# Substitutions in a minibinder against pullulanase

The target was pullulanase from Bacillales, possibly a single domain of it.

Target sequence: MMKYGAEHEEHRFSLCFLEEESRGQWQDVYLGIQLEDGQKLPEGLIDPSILVICNIEGEIVQIVLHDEGCDSEFQFTYAEKEQIEKYVNQHVSAKKNDE

Starting binder sequence: SEERQRLKALALELVAEAIRAAKRGDFEAMNRIIDRALSEVPPLMRGFVYRQALKYAEEEGLDEVAAYFQQRLIEHYQ

The two are predicted to dock like this:
Amino acid sequence: MMKYGAEHEEHRFSLCFLEEESRGQWQDVYLGIQLEDGQKLPEGLIDPSILVICNIEGEIVQIVLHDEGCDSEFQFTYAEKEQIEKYVNQHVSAKKNDE
Amino acid sequence: SEERQRLKALALELVAEAIRAAKRGDFEAMNRIIDRALSEVPPLMRGFVYRQALKYAEEEGLDEVAAYFQQRLIEHYQ
Repeated sequence: MMKYGAEHEEHRFSLCFLEEESRGQWQDVYLGIQLEDGQKLPEGLIDPSILVICNIEGEIVQIVLHDEGCDSEFQFTYAEKEQIEKYVNQHVSAKKNDE
Repeated sequence: SEERQRLKALALELVAEAIRAAKRGDFEAMNRIIDRALSEVPPLMRGFVYRQALKYAEEEGLDEVAAYFQQRLIEHYQ
């Protein structure tokens, strides 16, 4: 996670599913993020979380790094975005059987 | 960040007022109040305003209003 105009800094983190909401042709997926041991959040990033916006076919349209529920000056690196995309594709499109 | 918490509270109050206007069918007032909320907060909080507006509209059963604010949110991130 890095500020615009800063040197690249990649973090290692785990993801957890928080919530999903469907609205018309859009799907909003909210994820929690937790850094792996021994890492620190970048200065100025206090309470990170993730909004992933998908279309109704489950294709990811946008990945937004939030801070305290607001937009942030930070963004994910390409590798971090790929991890988030893999998580969403594996966990959000999964259907529960026998509801 | 007391200032961020204060601005979140202000934004939530304005969003509630805007959705009440939408419930009355006064969509011009709704948009005016949302534009005021957007002007009162820093640019990094504009996504928060749209997300609260769509959530409140959804909770009040105003599905077309919620879809409207979802579209504004998408455009905000483009």

Nothing here was measured; every structure and outcome is a computed prediction.

Round 1. G47A added a methyl group in the binder's third helix, where the glycine backbone had hydrogen-bonded to target D71. This yielded a binder predicted to grip the target far more firmly than the starting design, and it became the working design. The alanine only grazed D71, while binder R51 shifted from target H66 and G69 to Y30. Alanine may have steadied the helix, since it added little contact itself.

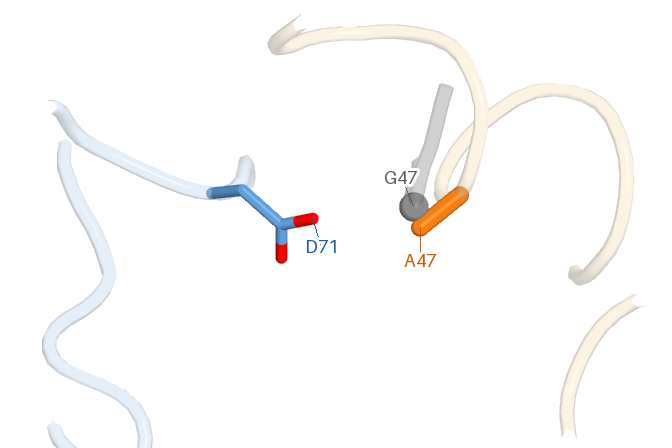
G47A beside target D71, with the old side chain gray, the new one orange and target residues blue. These views use one predicted model apiece and draw its polar contacts as dashes; the text follows the consensus of the predictions, so the two can differ.

Round 2. F48L replaced a third-helix ring that rested against target C70. With this substitution, the complex was expected to form much less readily. Leucine scarcely reached C70, suggesting that the larger, flatter ring was needed to cover it.

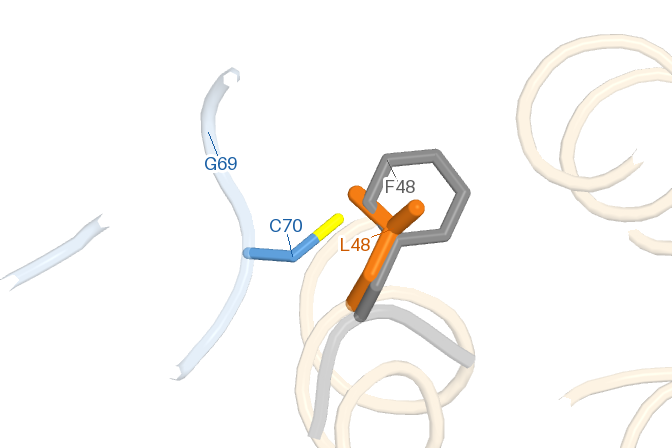
F48L with target G69 and C70.

Round 3. E59R reversed the charge of a third-helix residue that had no lasting contact with the target. The variant was predicted to bind about as well as the working design and was not kept. Arginine found no steady partner either, which probably explained the indifference.

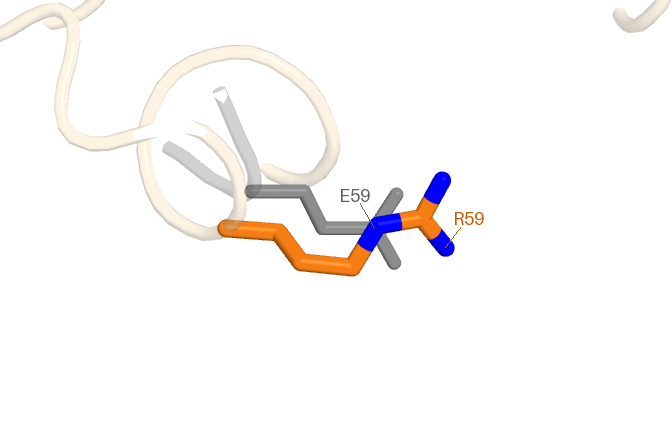
E59R, with no target residue near enough to draw.

Round 4. L44R changed a third-helix leucine that lay against target D71 and S72 and shared a backbone-to-backbone hydrogen bond with D71. Predicted recognition of the target was far poorer than in the working design. The variant could not be placed reliably, so any reason is tentative, but leucine's compact packing may have supported that backbone pairing.

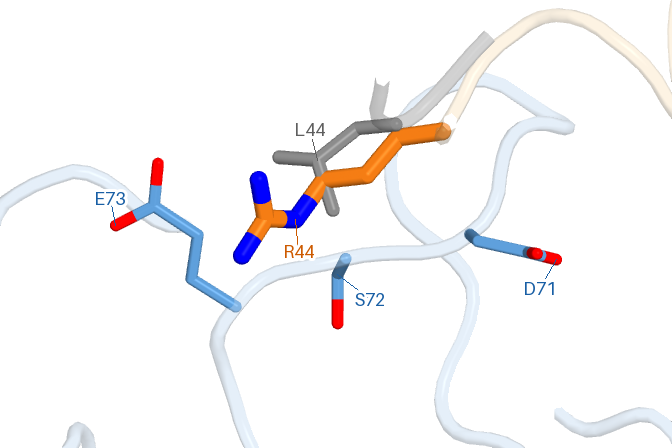
L44R with target D71, S72 and E73.

Round 5. Y77F removed the hydroxyl from a fourth-helix tyrosine that nestled among target L51, I53, Q62, V64 and D71 and hydrogen-bonded to D71. By the model's reckoning, the variant was a much weaker binder than the working design. No dependable bound arrangement emerged. Because the ring remained, the result pointed to the hydroxyl and its likely bond to D71.

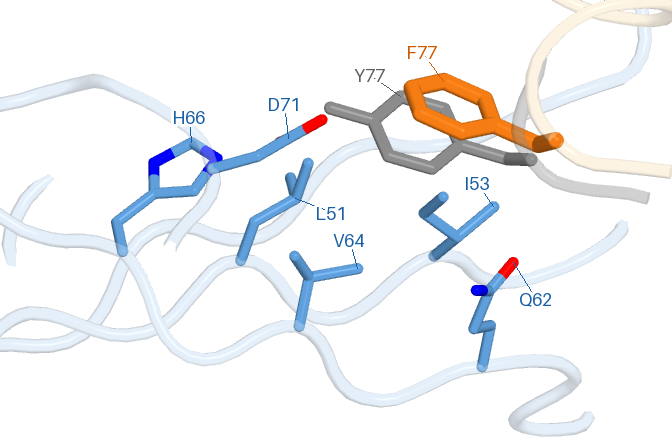
Y77F laid onto the earlier design's pose, with target L51, I53, V64, H66 and D71.

Round 6. Y77M put a flexible, nonpolar chain in place of the same tyrosine, between the target's hydrophobic strand residues and D71. The resulting binder was predicted to hold on far less firmly than the working design. Its position was uncertain; presumably hydrophobic character alone could not replace a rigid ring with a polar tip.

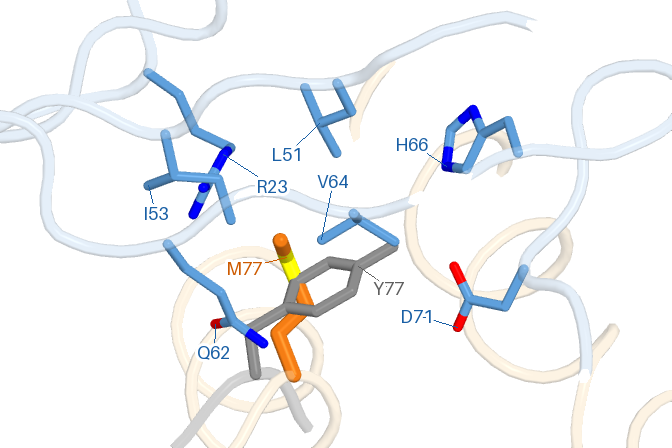
Y77M laid onto the earlier design's pose, with target R23, L51, I53, V64 and D71.

Round 7. Y77S kept a hydroxyl but removed the ring that touched target L51, I53 and V64. After this change, the modelled complex formed much less readily. No binding geometry could be trusted, though serine was probably too short either to fill the site or to reach D71.

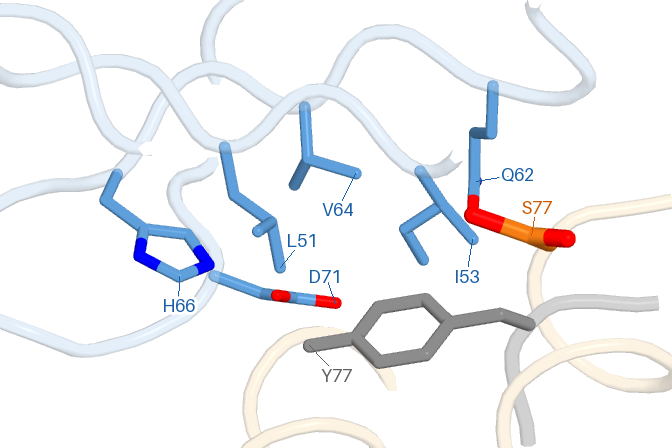
Y77S with target L51, I53, Q62, V64, H66 and D71.

Round 8. K8Y replaced a first-helix lysine that hydrogen-bonded to the backbone of target E68. The variant was computed to be a far worse binder than the working design. Its placement was unresolved, but a flexible, positive side chain plausibly suited this acidic loop better than a bulky ring.

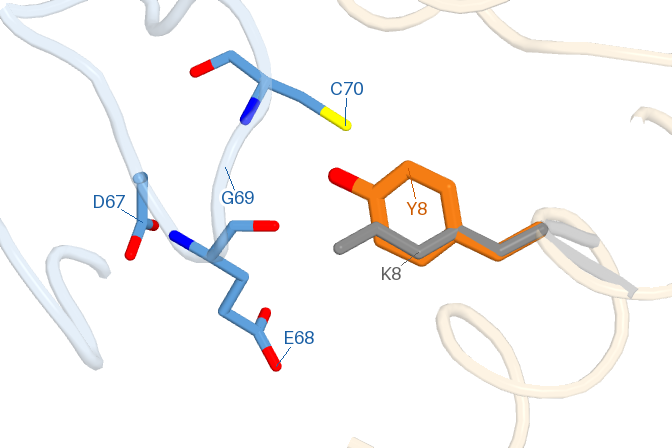
K8Y laid onto the earlier design's pose, with target D67, E68, G69 and C70.

Round 9. Y77L exchanged the tyrosine spanning the target's hydrophobic patch and D71 for a branched aliphatic residue. Recognition was predicted to fall well below that of the working design. Again there was no convincing pose. Together, the substitutions here suggested that both ring and hydroxyl were needed.

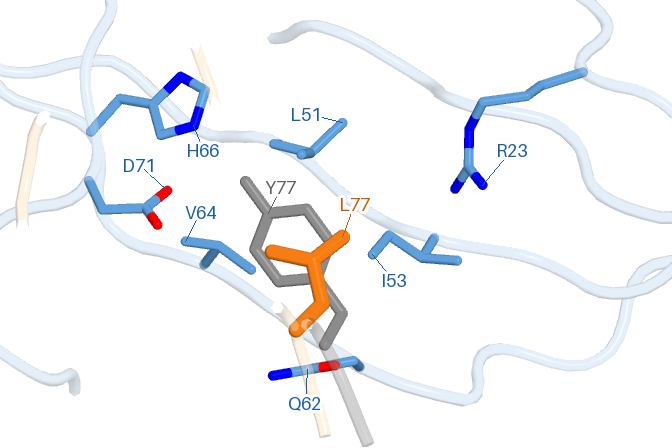
Y77L laid onto the earlier design's pose, with target R23, L51, I53, V64 and D71.

Round 10. S1R enlarged the binder's first residue, whose backbone hydrogen-bonded to target E68. The model judged this variant much weaker than the working design. It gave no reliable complex, leaving unexplained why a positive charge fared so poorly beside an acidic loop.

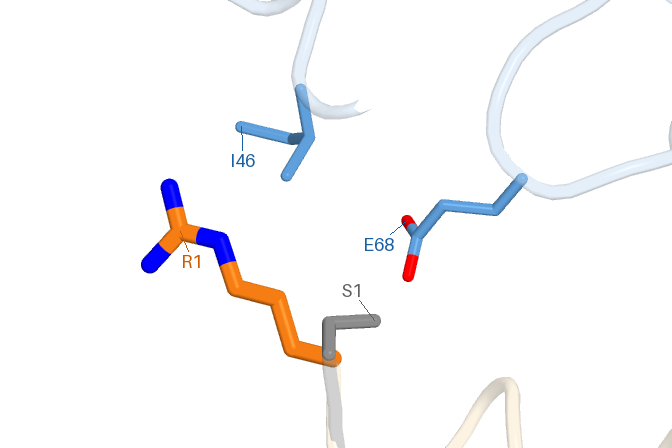
S1R with target I46 and E68.

Round 11. L44H introduced a polar ring where leucine met target D71 and S72. This gave a binder with a far looser predicted grip than the working design. As with arginine, the bound position was in doubt, consistent with a preference for nonpolar packing beside the backbone bond to D71.

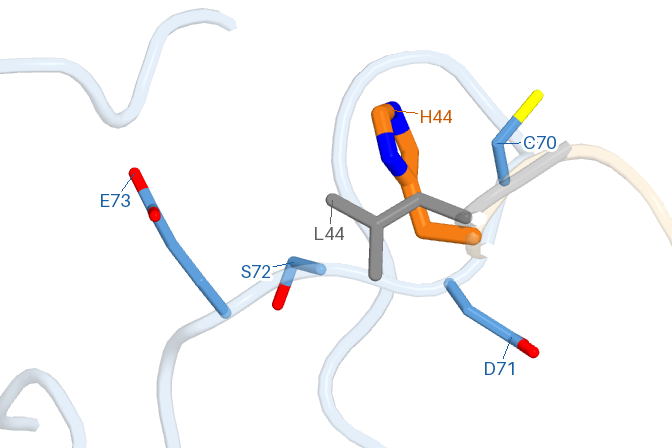
L44H laid onto the earlier design's pose, with target C70, D71, S72 and E73.

Round 12. L54K placed a positive charge in the third helix, where leucine had leaned on target R23. The complex was expected to form more readily, and the substitution joined G47A in the working design. The lysine made salt bridges with target E21 and D28, and binder R4 regained one with target D67. Reaching the acidic residues around R23 probably offered more than leucine's packing had.

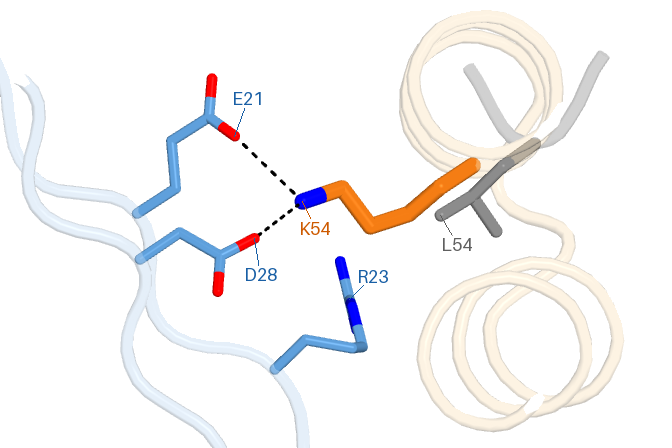
L54K with target E21, R23 and D28.

Round 13. Q70D changed a fourth-helix glutamine that touched target R23 and W26 and hydrogen-bonded to D28. The variant was a better predicted binder than the working design and took its place. Aspartate kept only the packing against R23, while binder R51 gained salt bridges with target E19 and E21 and a hydrogen bond to Y30. The benefit may have come from that rearrangement, or from general attraction to R23, although no salt bridge to it appeared.

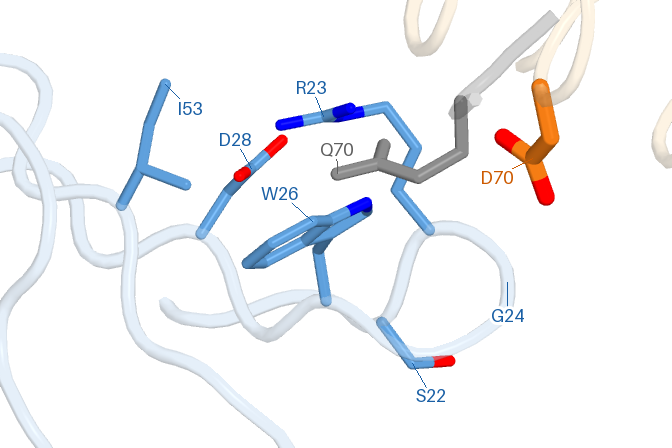
Q70D with target R23, W26, D28 and their neighbours.

Round 14. K54A trimmed the lysine, which by then hydrogen-bonded to the backbone of target S22. Modelled recognition was far poorer than in the working design. Alanine sat against target R23, and binder R51 lost its salt bridges to E19 and E21, though binder D70 gained one with R23. Like the original leucine, alanine lacked the long, charged reach that this site seemed to prefer.

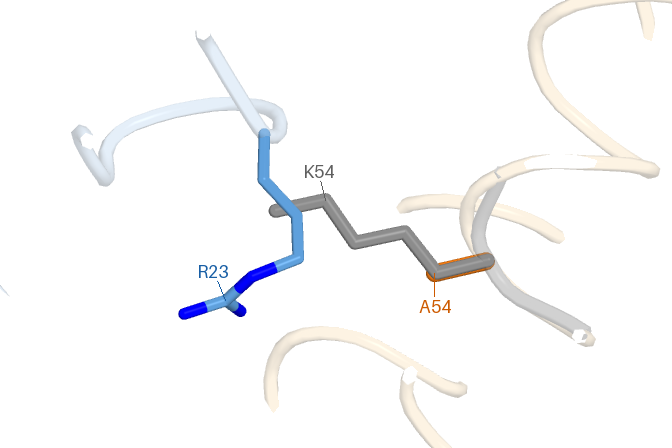
K54A with target R23, the old binder laid onto the new pose.

Round 15. A47Q lengthened the alanine that just brushed target D71. By the model's estimate, binding was much weaker than with the working design. Glutamine hydrogen-bonded to the backbone of target G69, but binder Y77 lost its bonds to target H66 and D71. The larger side chain apparently disturbed a more valuable interaction than the one it made.

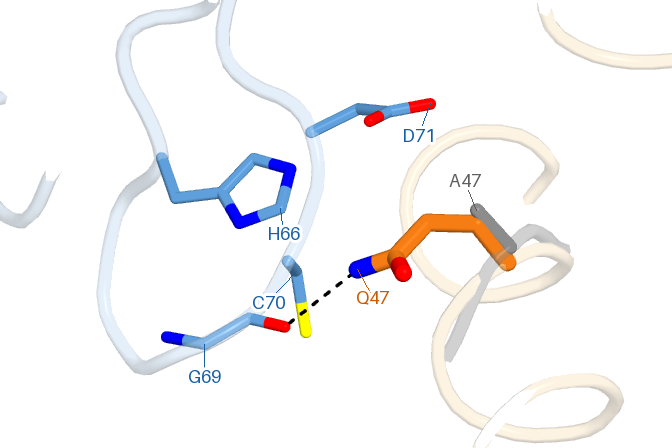
A47Q with target H66, G69, C70 and D71.

Round 16. R4P replaced a first-helix arginine that formed a salt bridge with target E68, bonded to the D67 backbone and lay along E68 and C70. The resulting binder was predicted to grip far less firmly than the working design. Proline hardly met E68, and binder S1 lost its bond to that residue too. Losing arginine's charge and reach was the likely cause, perhaps compounded by distortion of the helix.

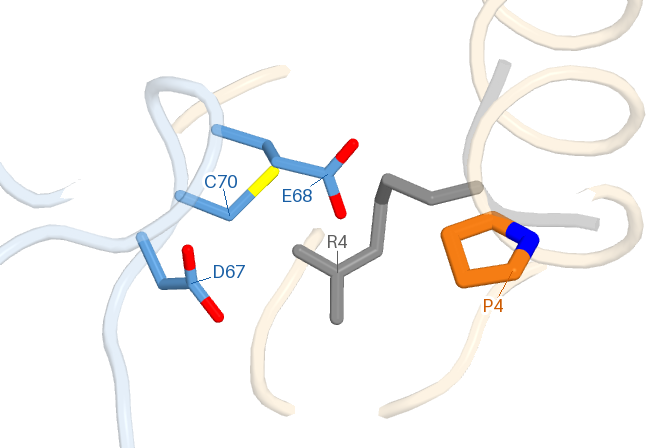
R4P with target D67, E68 and C70.

Round 17. S1F put an aromatic ring on the terminal residue whose backbone bonded to target E68. With it, the complex was predicted to assemble much less readily. Phenylalanine settled against target I46, while binder R4 lost its hold on the target's D67 backbone and C70, despite gaining a salt bridge to D67. Taken with S1R, this suggested that bulk at the terminus unsettled the first helix's fit.

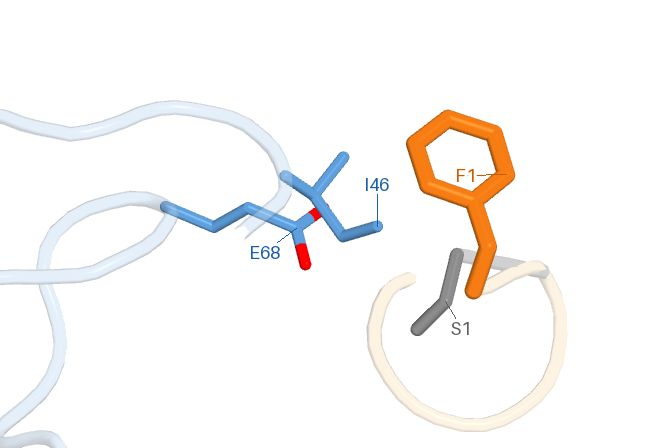
S1F with target I46 and E68.

Round 18. R51Y replaced the third-helix arginine that made salt bridges with target E19 and E21 and both packed against and hydrogen-bonded to Y30. The variant was computed to be a far worse binder than the working design. Tyrosine touched E21 and Y30 and hydrogen-bonded to E21, but a neutral ring presumably could not replace the charge pairing. Binder E58 also ended up near the like-charged target E21.

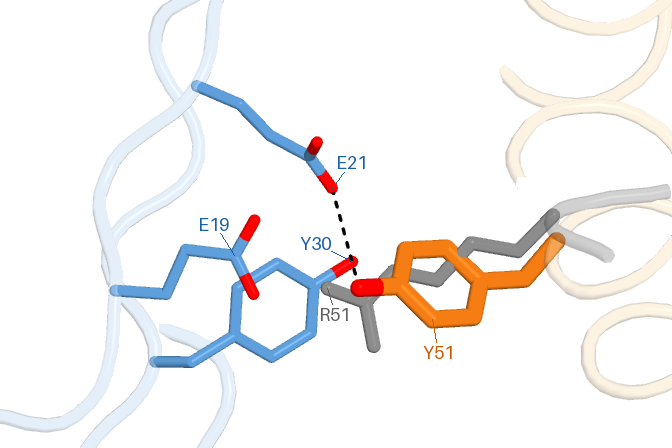
R51Y with target E19, E21 and Y30.

The best design carried G47A, L54K and Q70D. It was predicted to bind far better than the starting design, with a confidently modelled interface.

Final binder sequence: SEERQRLKALALELVAEAIRAAKRGDFEAMNRIIDRALSEVPPLMRAFVYRQAKKYAEEEGLDEVAAYFDQRLIEHYQ

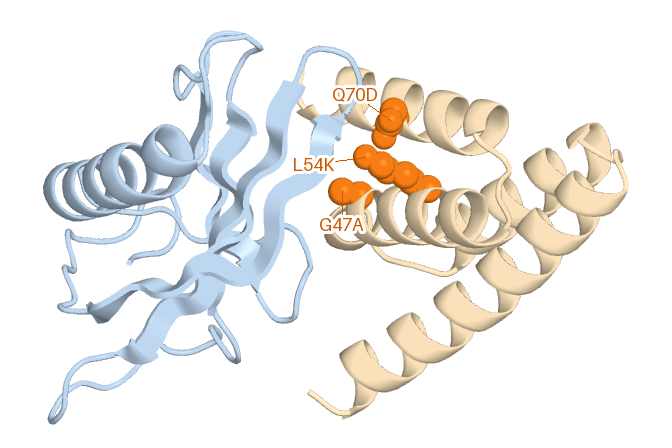
The whole final complex, with the target pale blue, the binder pale orange and the side chains changed by G47A, L54K and Q70D as orange spheres.

The predictions favored a binder that held the target's acidic loop around E68 and D71 along with the neighbouring strands. Binder position 77 called for tyrosine, its ring on target L51, I53 and V64 and its hydroxyl able to bond to H66 and D71. Along the loop, the preferred binder residues were leucine at 44, phenylalanine at 48 over target C70, and positive R4 and K8 beside target E68. Alanine at 47 did better than either glycine or glutamine. Facing the strand bearing target E19 and E21, the predictions favored long, positive side chains at binder 51 and 54, with aspartate at 70 beside target R23. They disfavored bulk at binder positions 1 and 47, arginine or histidine at 44, a smaller leucine at 48, every replacement tried for Y77, and the neutral residues tried at 4, 8, 51 and 54.